The target is a DUF2283 domain-containing protein from Halobacteroidaceae: MMEIEFKVKVTYDQEADLGYIYLAEICEGEVEYSIKVEDKVLDFDGEGRLLGIEFLDGKAGLPKSLISKLEGEK

The starting antibody Fv, with VH and VL each numbered sequentially: VH: EVKLVESGGGLVQPGGSLRLACATSGFTFEDYPMSWVRQPPGKALEWLGFIRNKENGETTEYSASVKGRFTISRDNSQSSLYLQMNTLRAEDSATYYCARYGLGPNSTILYWGQGTLVTVSA VL: DIVMTQSPSSLAVSAGEKVTMNCKSSQSLSEPGKSVNYLAWYQQKPGQSPKLLIYWADNRLSGVPDRFTGSGSGTDFALTISSVQAEDLAVYYCKQYYKGDTFGGGTKLEIK

Folding the sequences together gives this model.
Amino acid sequence: MMEIEFKVKVTYDQEADLGYIYLAEICEGEVEYSIKVEDKVLDFDGEGRLLGIEFLDGKAGLPKSLISKLEGEK
Amino acid sequence: EVKLVESGGGLVQPGGSLRLACATSGFTFEDYPMSWVRQPPGKALEWLGFIRNKENGETTEYSASVKGRFTISRDNSQSSLYLQMNTLRAEDSATYYCARYGLGPNSTILYWGQGTLVTVSA
Amino acid sequence: DIVMTQSPSSLAVSAGEKVTMNCKSSQSLSEPGKSVNYLAWYQQKPGQSPKLLIYWADNRLSGVPDRFTGSGSGTDFALTISSVQAEDLAVYYCKQYYKGDTFGGGTKLEIK
């Protein structure tokens, strides 16, 4: 079993209730296509690697631990 | 809260120039692409162009209607967006809106200012 | 450039009626074989700035009443208001954001 930990950037817009999780640094043009699954949008590069996740219903869709941390940061 | 406040509108003669500003607050300005959108009185919205965030080089793109005459710029230290308008024509008369995109790549315009009126009259 | 065409240009209905307005793009707003469509709907009430209602063609922004429904894919899109309220008096714009940004010409909704 291989296990690593690394930091990801999580953004949340409280007024619009939108979230985005960057699973990698995303340069312009790197997102080749996107797939919507219910209230989430998955962004992929040209090799099919997942780059990030858009949360269209942020409070309901983001993990509770992330929402708690974002609220605690403020 | 996200706030966008345009200023600098007014009356100008054809062939003249005008510089619009948009003061922003409530978000980390340098992280977001920004846009200018105009609306002539009683007419449809027209996207004019945008400027990329700092991470993506702050490069600009313009609609064909204003390319070569208008320049979008930003000052991230002052959280401000600008529109330099040169060689103004009567058809440039409109309310000019400052706009901010949403989160992540490939987002759409999410926040709008109240607009500033530009009148180009002979 | 992608051209966006809205129809009708205006319509008037009584409160409580269902309305549908249409938006067509000159090019597909989706990647081939993918489920997303880069289409947004904006509402502009008299004397106000536009407000985002719907994006990704069918996703309502938080706080938008559920009587507003976006639908369609590819080149043909619609905004439906299931039971029109007096406060829905506005011009509605579609906008593509697949390649650049382009607004449609708008549909003015009036309440009799």
């Amino acid at each position: 079993m291989m296990e690593i930990e690394f930091k990801v950037k999580v953004t949340y817009d409280q007024e619009a209730d939108l979230g985005y999780i960057y699973l990698a640094e995303i340069c312009e043009g790197e997102v080749e296509y996107s797939i919507k699954v219910e209230d989430k949008v998955l962004d992929f590069d040209g090799e099919g690697r997942l780059l990030g996740i858009e949360f269209l219903d942020g409070k309901a869709g983001l993990p509770k631990s992330l929402i708690s941390k974002l609220e605690g940061e403020k | 809260e996200v706030k966008l406040v345009e200023s600098g509108g007014g009356l100008v003669q054809p062939g003249g120039s005008l510089r619009l500003a948009c003061a922003t607050s409530g978000f980390t300005f340098e992280d977001y692409p920004m846009s200018w959108v105009r609306q002539p009185p009683g007419k449809a919205l027209e996207w004019l162009g945008f400027i990329r965030n700092k991470e993506n080089g702050e490069t600009t793109e313009y609609s064909a209607s204003v390319k070569g005459r208008f320049t979008i710029s930003r000052d991230n230290s002052q959280s401000s967006l600008y529109l330099q308008m040169n060689t103004l024509r009567a058809e440039d008369s409109a309310t000019y809106y400052c706009a901010r995109y949403g989160l992540g790549p490939n987002s759409t315009i999410l926040y709008w200012g109240q607009g500033t009126l530009v009148t180009v009259s002979a | 450039d992608i051209v966006m065409t809205q129809s009708p240009s205006s319509l008037a209905v009584s409160a409580g009626e269902k309305v549908t307005m249409n938006c067509k793009s000159s090019q597909s707003l989706s990647e081939p074989g993918k489920s997303v469509n880069y289409l947004a709907w904006y509402q502009q009430k008299p004397g106000q700035s536009p407000k985002l209602l719907i994006y990704w063609a069918d996703n309502r922004l938080s706080g938008v009443p559920d009587r507003f429904t976006g639908s369609g894919s590819g080149t043909d899109f619609a905004l439906t208001i299931s039971s029109v309220q007096a406060e829905d008096l506005a011009v509605y714009y579609c906008k593509q954001y697949y390649k650049g940004d382009t607004f449609g010409g708008g549909t003015k909704l009036e309440i009799k």

Every structure and binding outcome here is computed; none is measured.

## Candidate 1: VH Tyr111Lys

VH Tyr111, in CDR-H3, hydrogen-bonds to target Asp13 and rests against Asp13 and Glu15. The prediction places lysine below the reference, which for now is the starting design.

Lysine cannot be positioned reliably in the model. A positive charge looks reasonable beside acidic residues, but apparently does not make up for the ring and its hydroxyl.

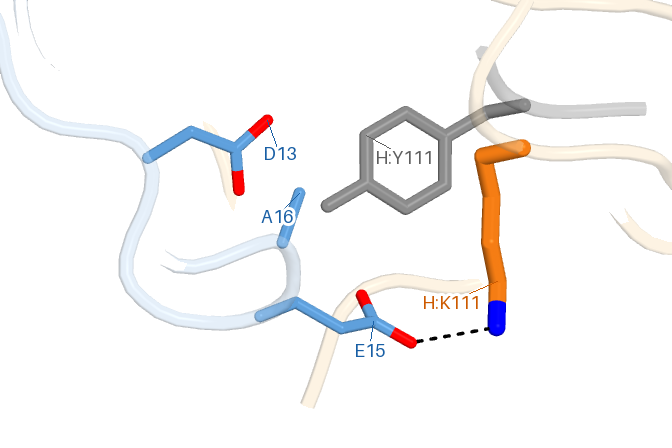
VH Tyr111Lys, with the old side chain in gray, the new one in orange, and target Asp13, Glu15 and Ala16 in blue. Only one of the repeated predictions is pictured each time, with dashes for its possible hydrogen bonds; the text follows the consensus of the predictions, so the two can differ.

## Candidate 2: VH Leu110Trp

Next door, VH Leu110 sits against target Ala16. Predicted affinity with tryptophan here: sharply reduced.

The indole's placement is uncertain, so no specific clash can be blamed. My guess is that it is too bulky for the space.

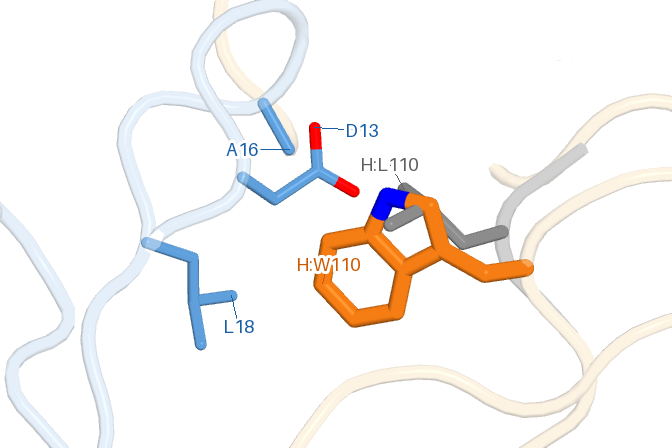
VH Leu110Trp beside target Asp13, Ala16 and Leu18.

## Candidate 3: VL Gly33Gln

VL Gly33, in CDR-L1, has no consistent contact with the target. Here's what glutamine does: it raises predicted affinity, and this candidate becomes the reference.

Glutamine makes no lasting contact either, and VL Tyr55 loses its packing against target Leu18. The contacts don't explain this gain.

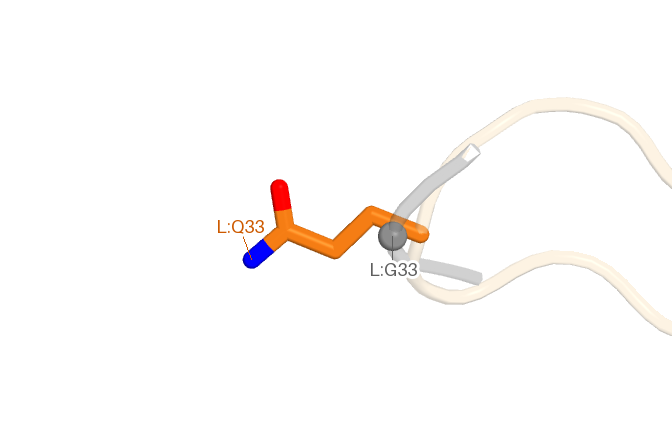
VL Gly33Gln, with no target residue near enough to draw.

## Candidate 4: VH Tyr111Arg

Arginine replaces the tyrosine that lies against target Asp13 and Glu15. Introducing it decreases predicted affinity, so the tyrosine stays.

Arginine forms a salt bridge with Glu15 but gives up the Asp13 hydrogen bond, while VH Leu103 loses target Tyr12, Asp13 and Leu18. Those losses seem to outweigh the gains, which include a salt bridge from VH Glu55 to target Lys9.

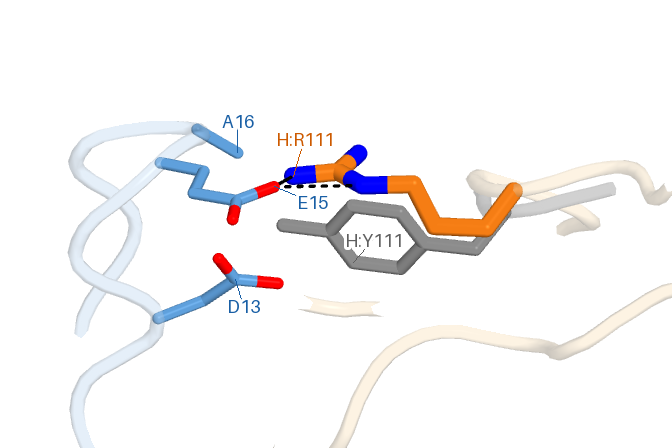
VH Tyr111Arg near target Asp13, Glu15 and Ala16.

## Candidate 5: VL Asn59Trp

VL Asn59, in CDR-L2, touches only target Leu56. Modelling puts tryptophan above the reference, and it is carried forward.

The indole spreads across target Lys36, Asp39, Leu56 and Asp57, and the residue hydrogen-bonds to the Leu56 backbone. VL Trp56 also picks up Lys36, although VH Leu103 loses target Thr11. Broader coverage probably explains the gain, since even charged side chains offer carbon atoms for a ring to lie on.

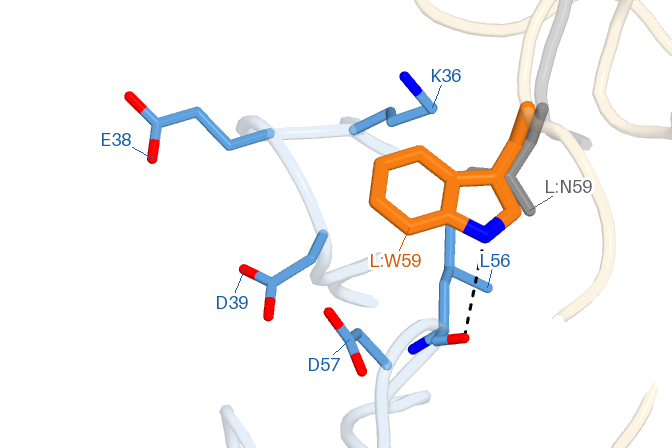
VL Asn59Trp among target Lys36, Asp39, Leu56 and Asp57.

## Candidate 6: VH Leu103Pro

VH Leu103, in CDR-H3, nestles against target Tyr12, Asp13, Leu18 and Gly19. Expected affinity after the change to proline: reduced, so leucine remains.

Proline keeps only the Leu18 contact. Its ring likely lacks the reach to span these strand residues, and may also constrain the loop awkwardly.

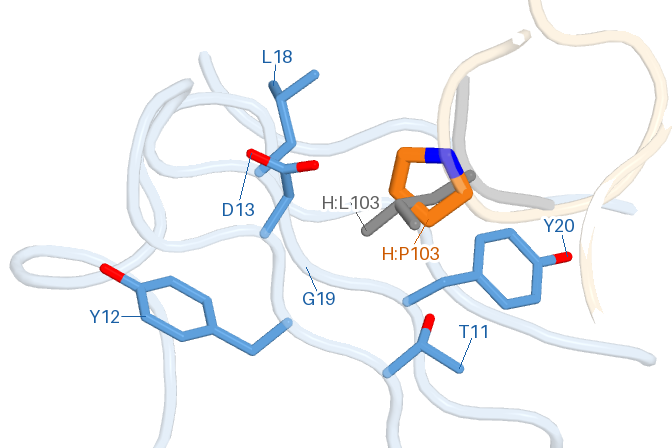
VH Leu103Pro with target Tyr12, Asp13, Leu18 and Gly19.

## Candidate 7: VL Ser62His

VL Ser62, in CDR-L2, just grazes target Ala16 and Asp17. Histidine keeps predicted affinity about the same, and the reference stands.

The imidazole makes fuller contact with Asp17. That this brings no clear benefit suggests a peripheral position.

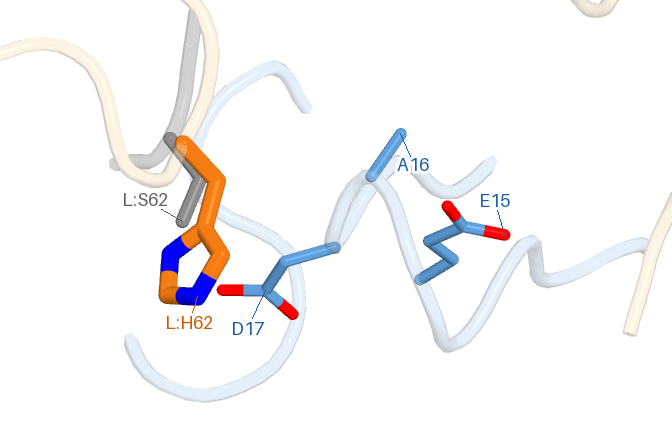
VL Ser62His next to target Glu15, Ala16 and Asp17.

## Candidate 8: VH Leu110Ile

The leucine resting on target Ala16 becomes its isomer. Introducing isoleucine lowers computed affinity, and the substitution is dropped.

Isoleucine loses Ala16 and only brushes target Leu18, though VH Leu103 regains target Thr11. Taken with the tryptophan result, this suggests that shape matters here as well as size, since isoleucine branches closer to the backbone.

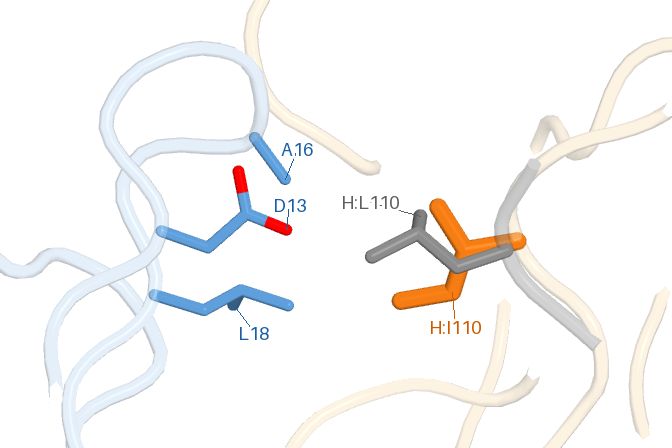
VH Leu110Ile beside target Asp13, Ala16 and Leu18.

## Candidate 9: VH Pro105Leu

VH Pro105, in CDR-H3, sits on a hydrophobic patch of target Tyr20, Ile26 and Val31. The prediction ranks leucine far below the reference.

Leucine keeps Tyr20 and Val31, trading Ile26 for target Tyr22 and Leu51. New polar contacts appear elsewhere, but packing is lost between VH Arg52 and target Glu28, and between VL Leu61 and target Leu18. Contacts alone hardly explain so large a drop. Proline's rigidity may hold the loop in a shape that suits the whole interface.

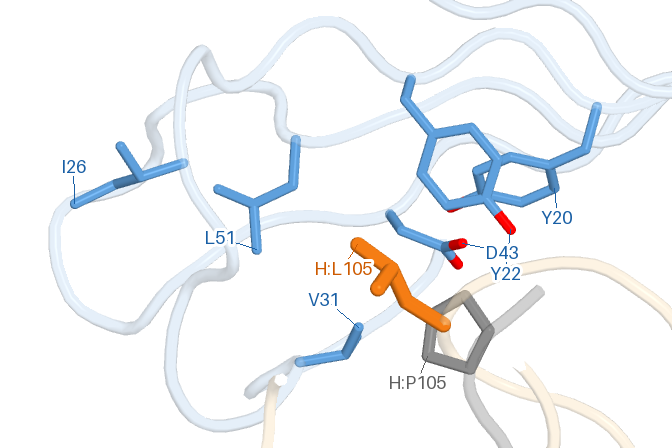
VH Pro105Leu among target Tyr20, Tyr22, Ile26, Val31 and Leu51.

## Candidate 10: VL Lys34Asp

In the current reference, VL Lys34 of CDR-L1 has no persistent partner on the target. Modelled affinity with aspartate: improved, making this the new reference.

Aspartate lies against target Tyr33 and hydrogen-bonds to the backbone of target Ser34, which also gains a backbone-to-backbone bond with VL Ser35. Some packing goes, including VL Trp56 on target Lys36 and VL Trp59 on target Asp57. Fastening the loop to the target strand probably more than compensates.

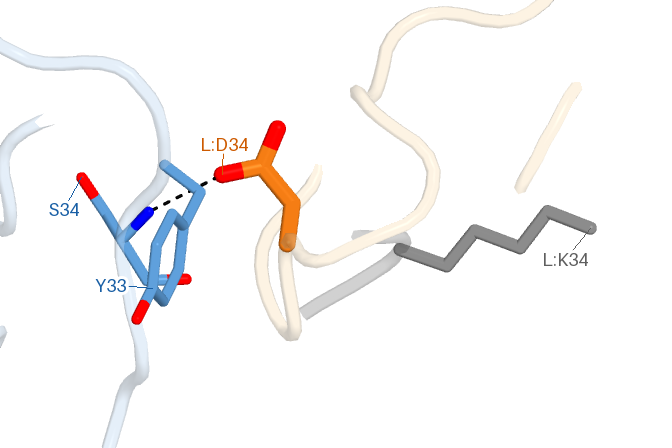
VL Lys34Asp alongside target Tyr33 and Ser34.

## Candidate 11: VL Asp34Thr

Threonine replaces the new aspartate, which engages target Tyr33 and the Ser34 backbone. Here's what that does: it lowers predicted affinity, so aspartate is retained.

Threonine only skims both residues, and the hydrogen bond disappears. The VL tryptophans recover their lost packing without rescuing the design, which supports the idea that aspartate's bond matters more.

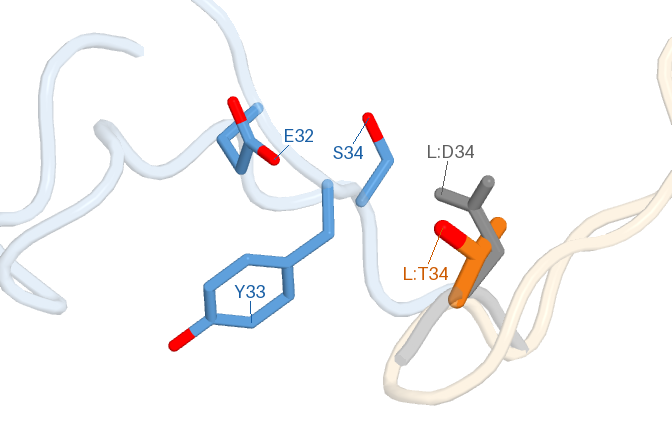
VL Asp34Thr alongside target Glu32, Tyr33 and Ser34.

## Candidate 12: VH Leu103Ile

In this reference, VH Leu103 contacts target Thr11, Tyr12, Asp13, Leu18 and Gly19. Introducing isoleucine leaves expected affinity essentially unchanged, and leucine stays.

Isoleucine holds only Leu18 and Gly19, so leucine's wider reach appears dispensable. Proline's earlier penalty may therefore owe more to backbone constraint, or to losing Gly19, than to losing Tyr12 and Asp13.

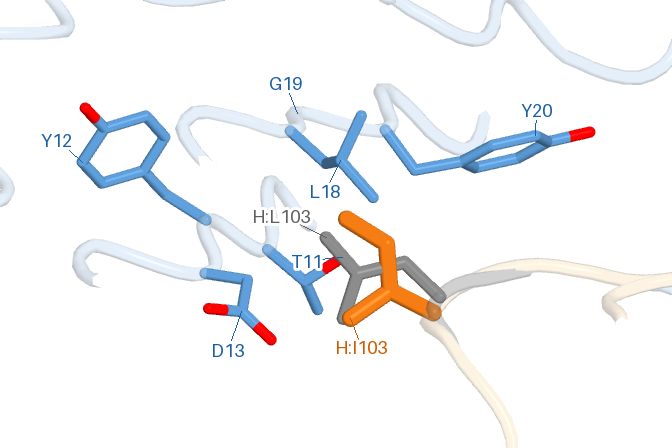
VH Leu103Ile with target Thr11, Tyr12, Asp13, Leu18 and Gly19.

## Candidate 13: VH Tyr111Met

VH Tyr111 still hydrogen-bonds to target Asp13 and leans on Glu15. Methionine is predicted to fall below the reference and is not kept.

It makes only glancing contact with Glu15. As with arginine, VH Leu103 loses target Tyr12, Asp13 and Leu18, so tyrosine plausibly helps seat CDR-H3 as well as supplying its own hydrogen bond.

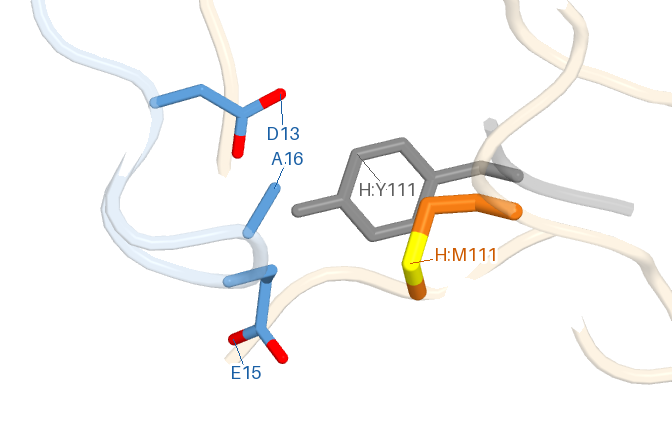
VH Tyr111Met near target Asp13, Glu15 and Ala16.

## Candidate 14: VL Asp58Glu

VL Asp58, in CDR-L2, forms a salt bridge with target Lys36. Computed affinity with glutamate: about the same, leaving the reference as it is.

The salt bridge survives, presumably because the flexible lysine accommodates a slightly longer partner.

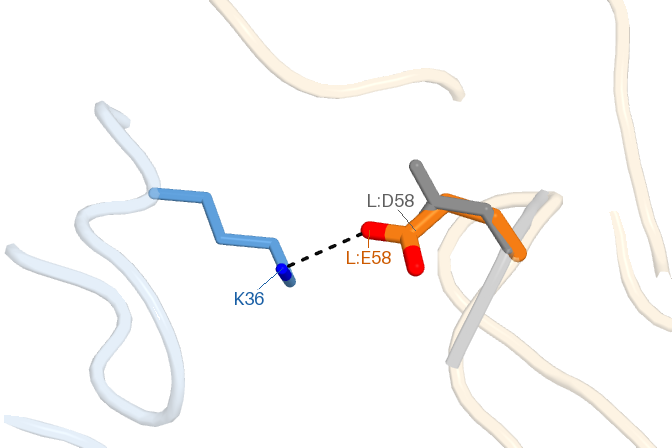
VL Asp58Glu with target Lys36.

## Candidate 15: VL Glu31Lys

VL Glu31, in CDR-L1, makes marginal contact with target Glu32. Lysine raises predicted affinity and joins the reference.

It hydrogen-bonds to the Glu32 backbone, and VL Trp59 regains target Asp57. Swapping a negative charge for a positive one near an acidic residue may help too, although no salt bridge is seen.

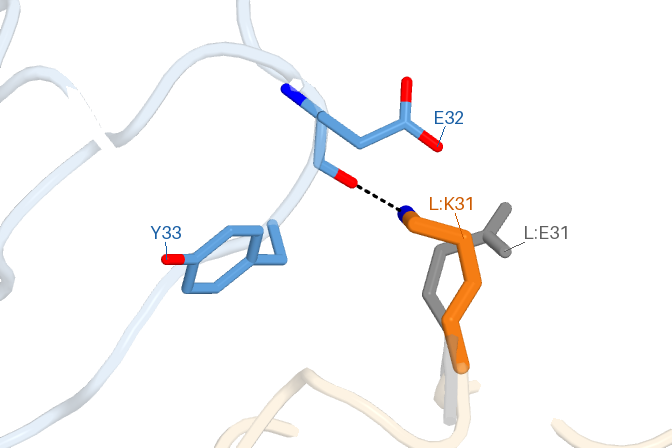
VL Glu31Lys beside target Glu32 and Tyr33.

## The resulting design

The best design overall carries VL Glu31Lys, Gly33Gln, Lys34Asp and Asn59Trp: VH: EVKLVESGGGLVQPGGSLRLACATSGFTFEDYPMSWVRQPPGKALEWLGFIRNKENGETTEYSASVKGRFTISRDNSQSSLYLQMNTLRAEDSATYYCARYGLGPNSTILYWGQGTLVTVSA VL: DIVMTQSPSSLAVSAGEKVTMNCKSSQSLSKPQDSVNYLAWYQQKPGQSPKLLIYWADWRLSGVPDRFTGSGSGTDFALTISSVQAEDLAVYYCKQYYKGDTFGGGTKLEIK

It is predicted to bind far better than the start, with a confidently modelled interface. VH is unchanged, and VL Gln33 now rests against target Tyr33.

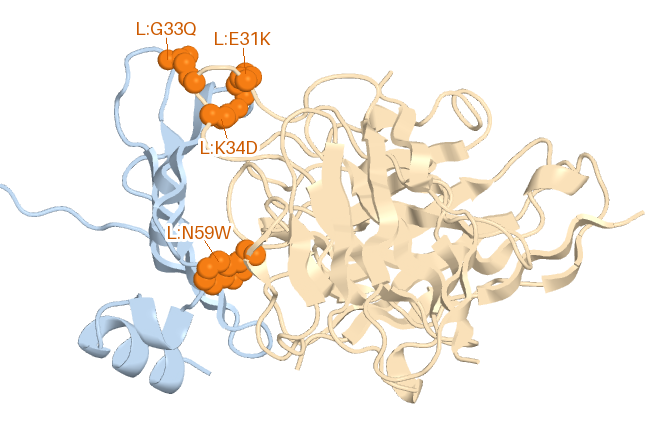
The final complex, with the target pale blue, the binder pale orange and the substituted side chains as orange spheres.

## What this target wants

The predictions favor preserving CDR-H3: VH Tyr111 for target Asp13 and Glu15, VH Leu110 against target Ala16, and VH Pro105 on the hydrophobic patch around target Tyr20. VH position 103 takes either leucine or isoleucine over target Leu18 and Gly19.

In VL, they favor Lys31 and Asp34 hydrogen-bonding to the backbone of target Glu32 and Ser34, with glutamine rather than glycine at VL position 33. Tryptophan suits VL position 59, where it covers target Leu56 and its surroundings, and either acidic residue at VL position 58 pairs with target Lys36.

The largest predicted losses come from tryptophan at VH 110 and leucine at VH 105. The models also argue against isoleucine at VH 110, proline at VH 103, threonine at VL 34, and trading VH Tyr111 for methionine or a positive charge, however acidic the nearby surface looks.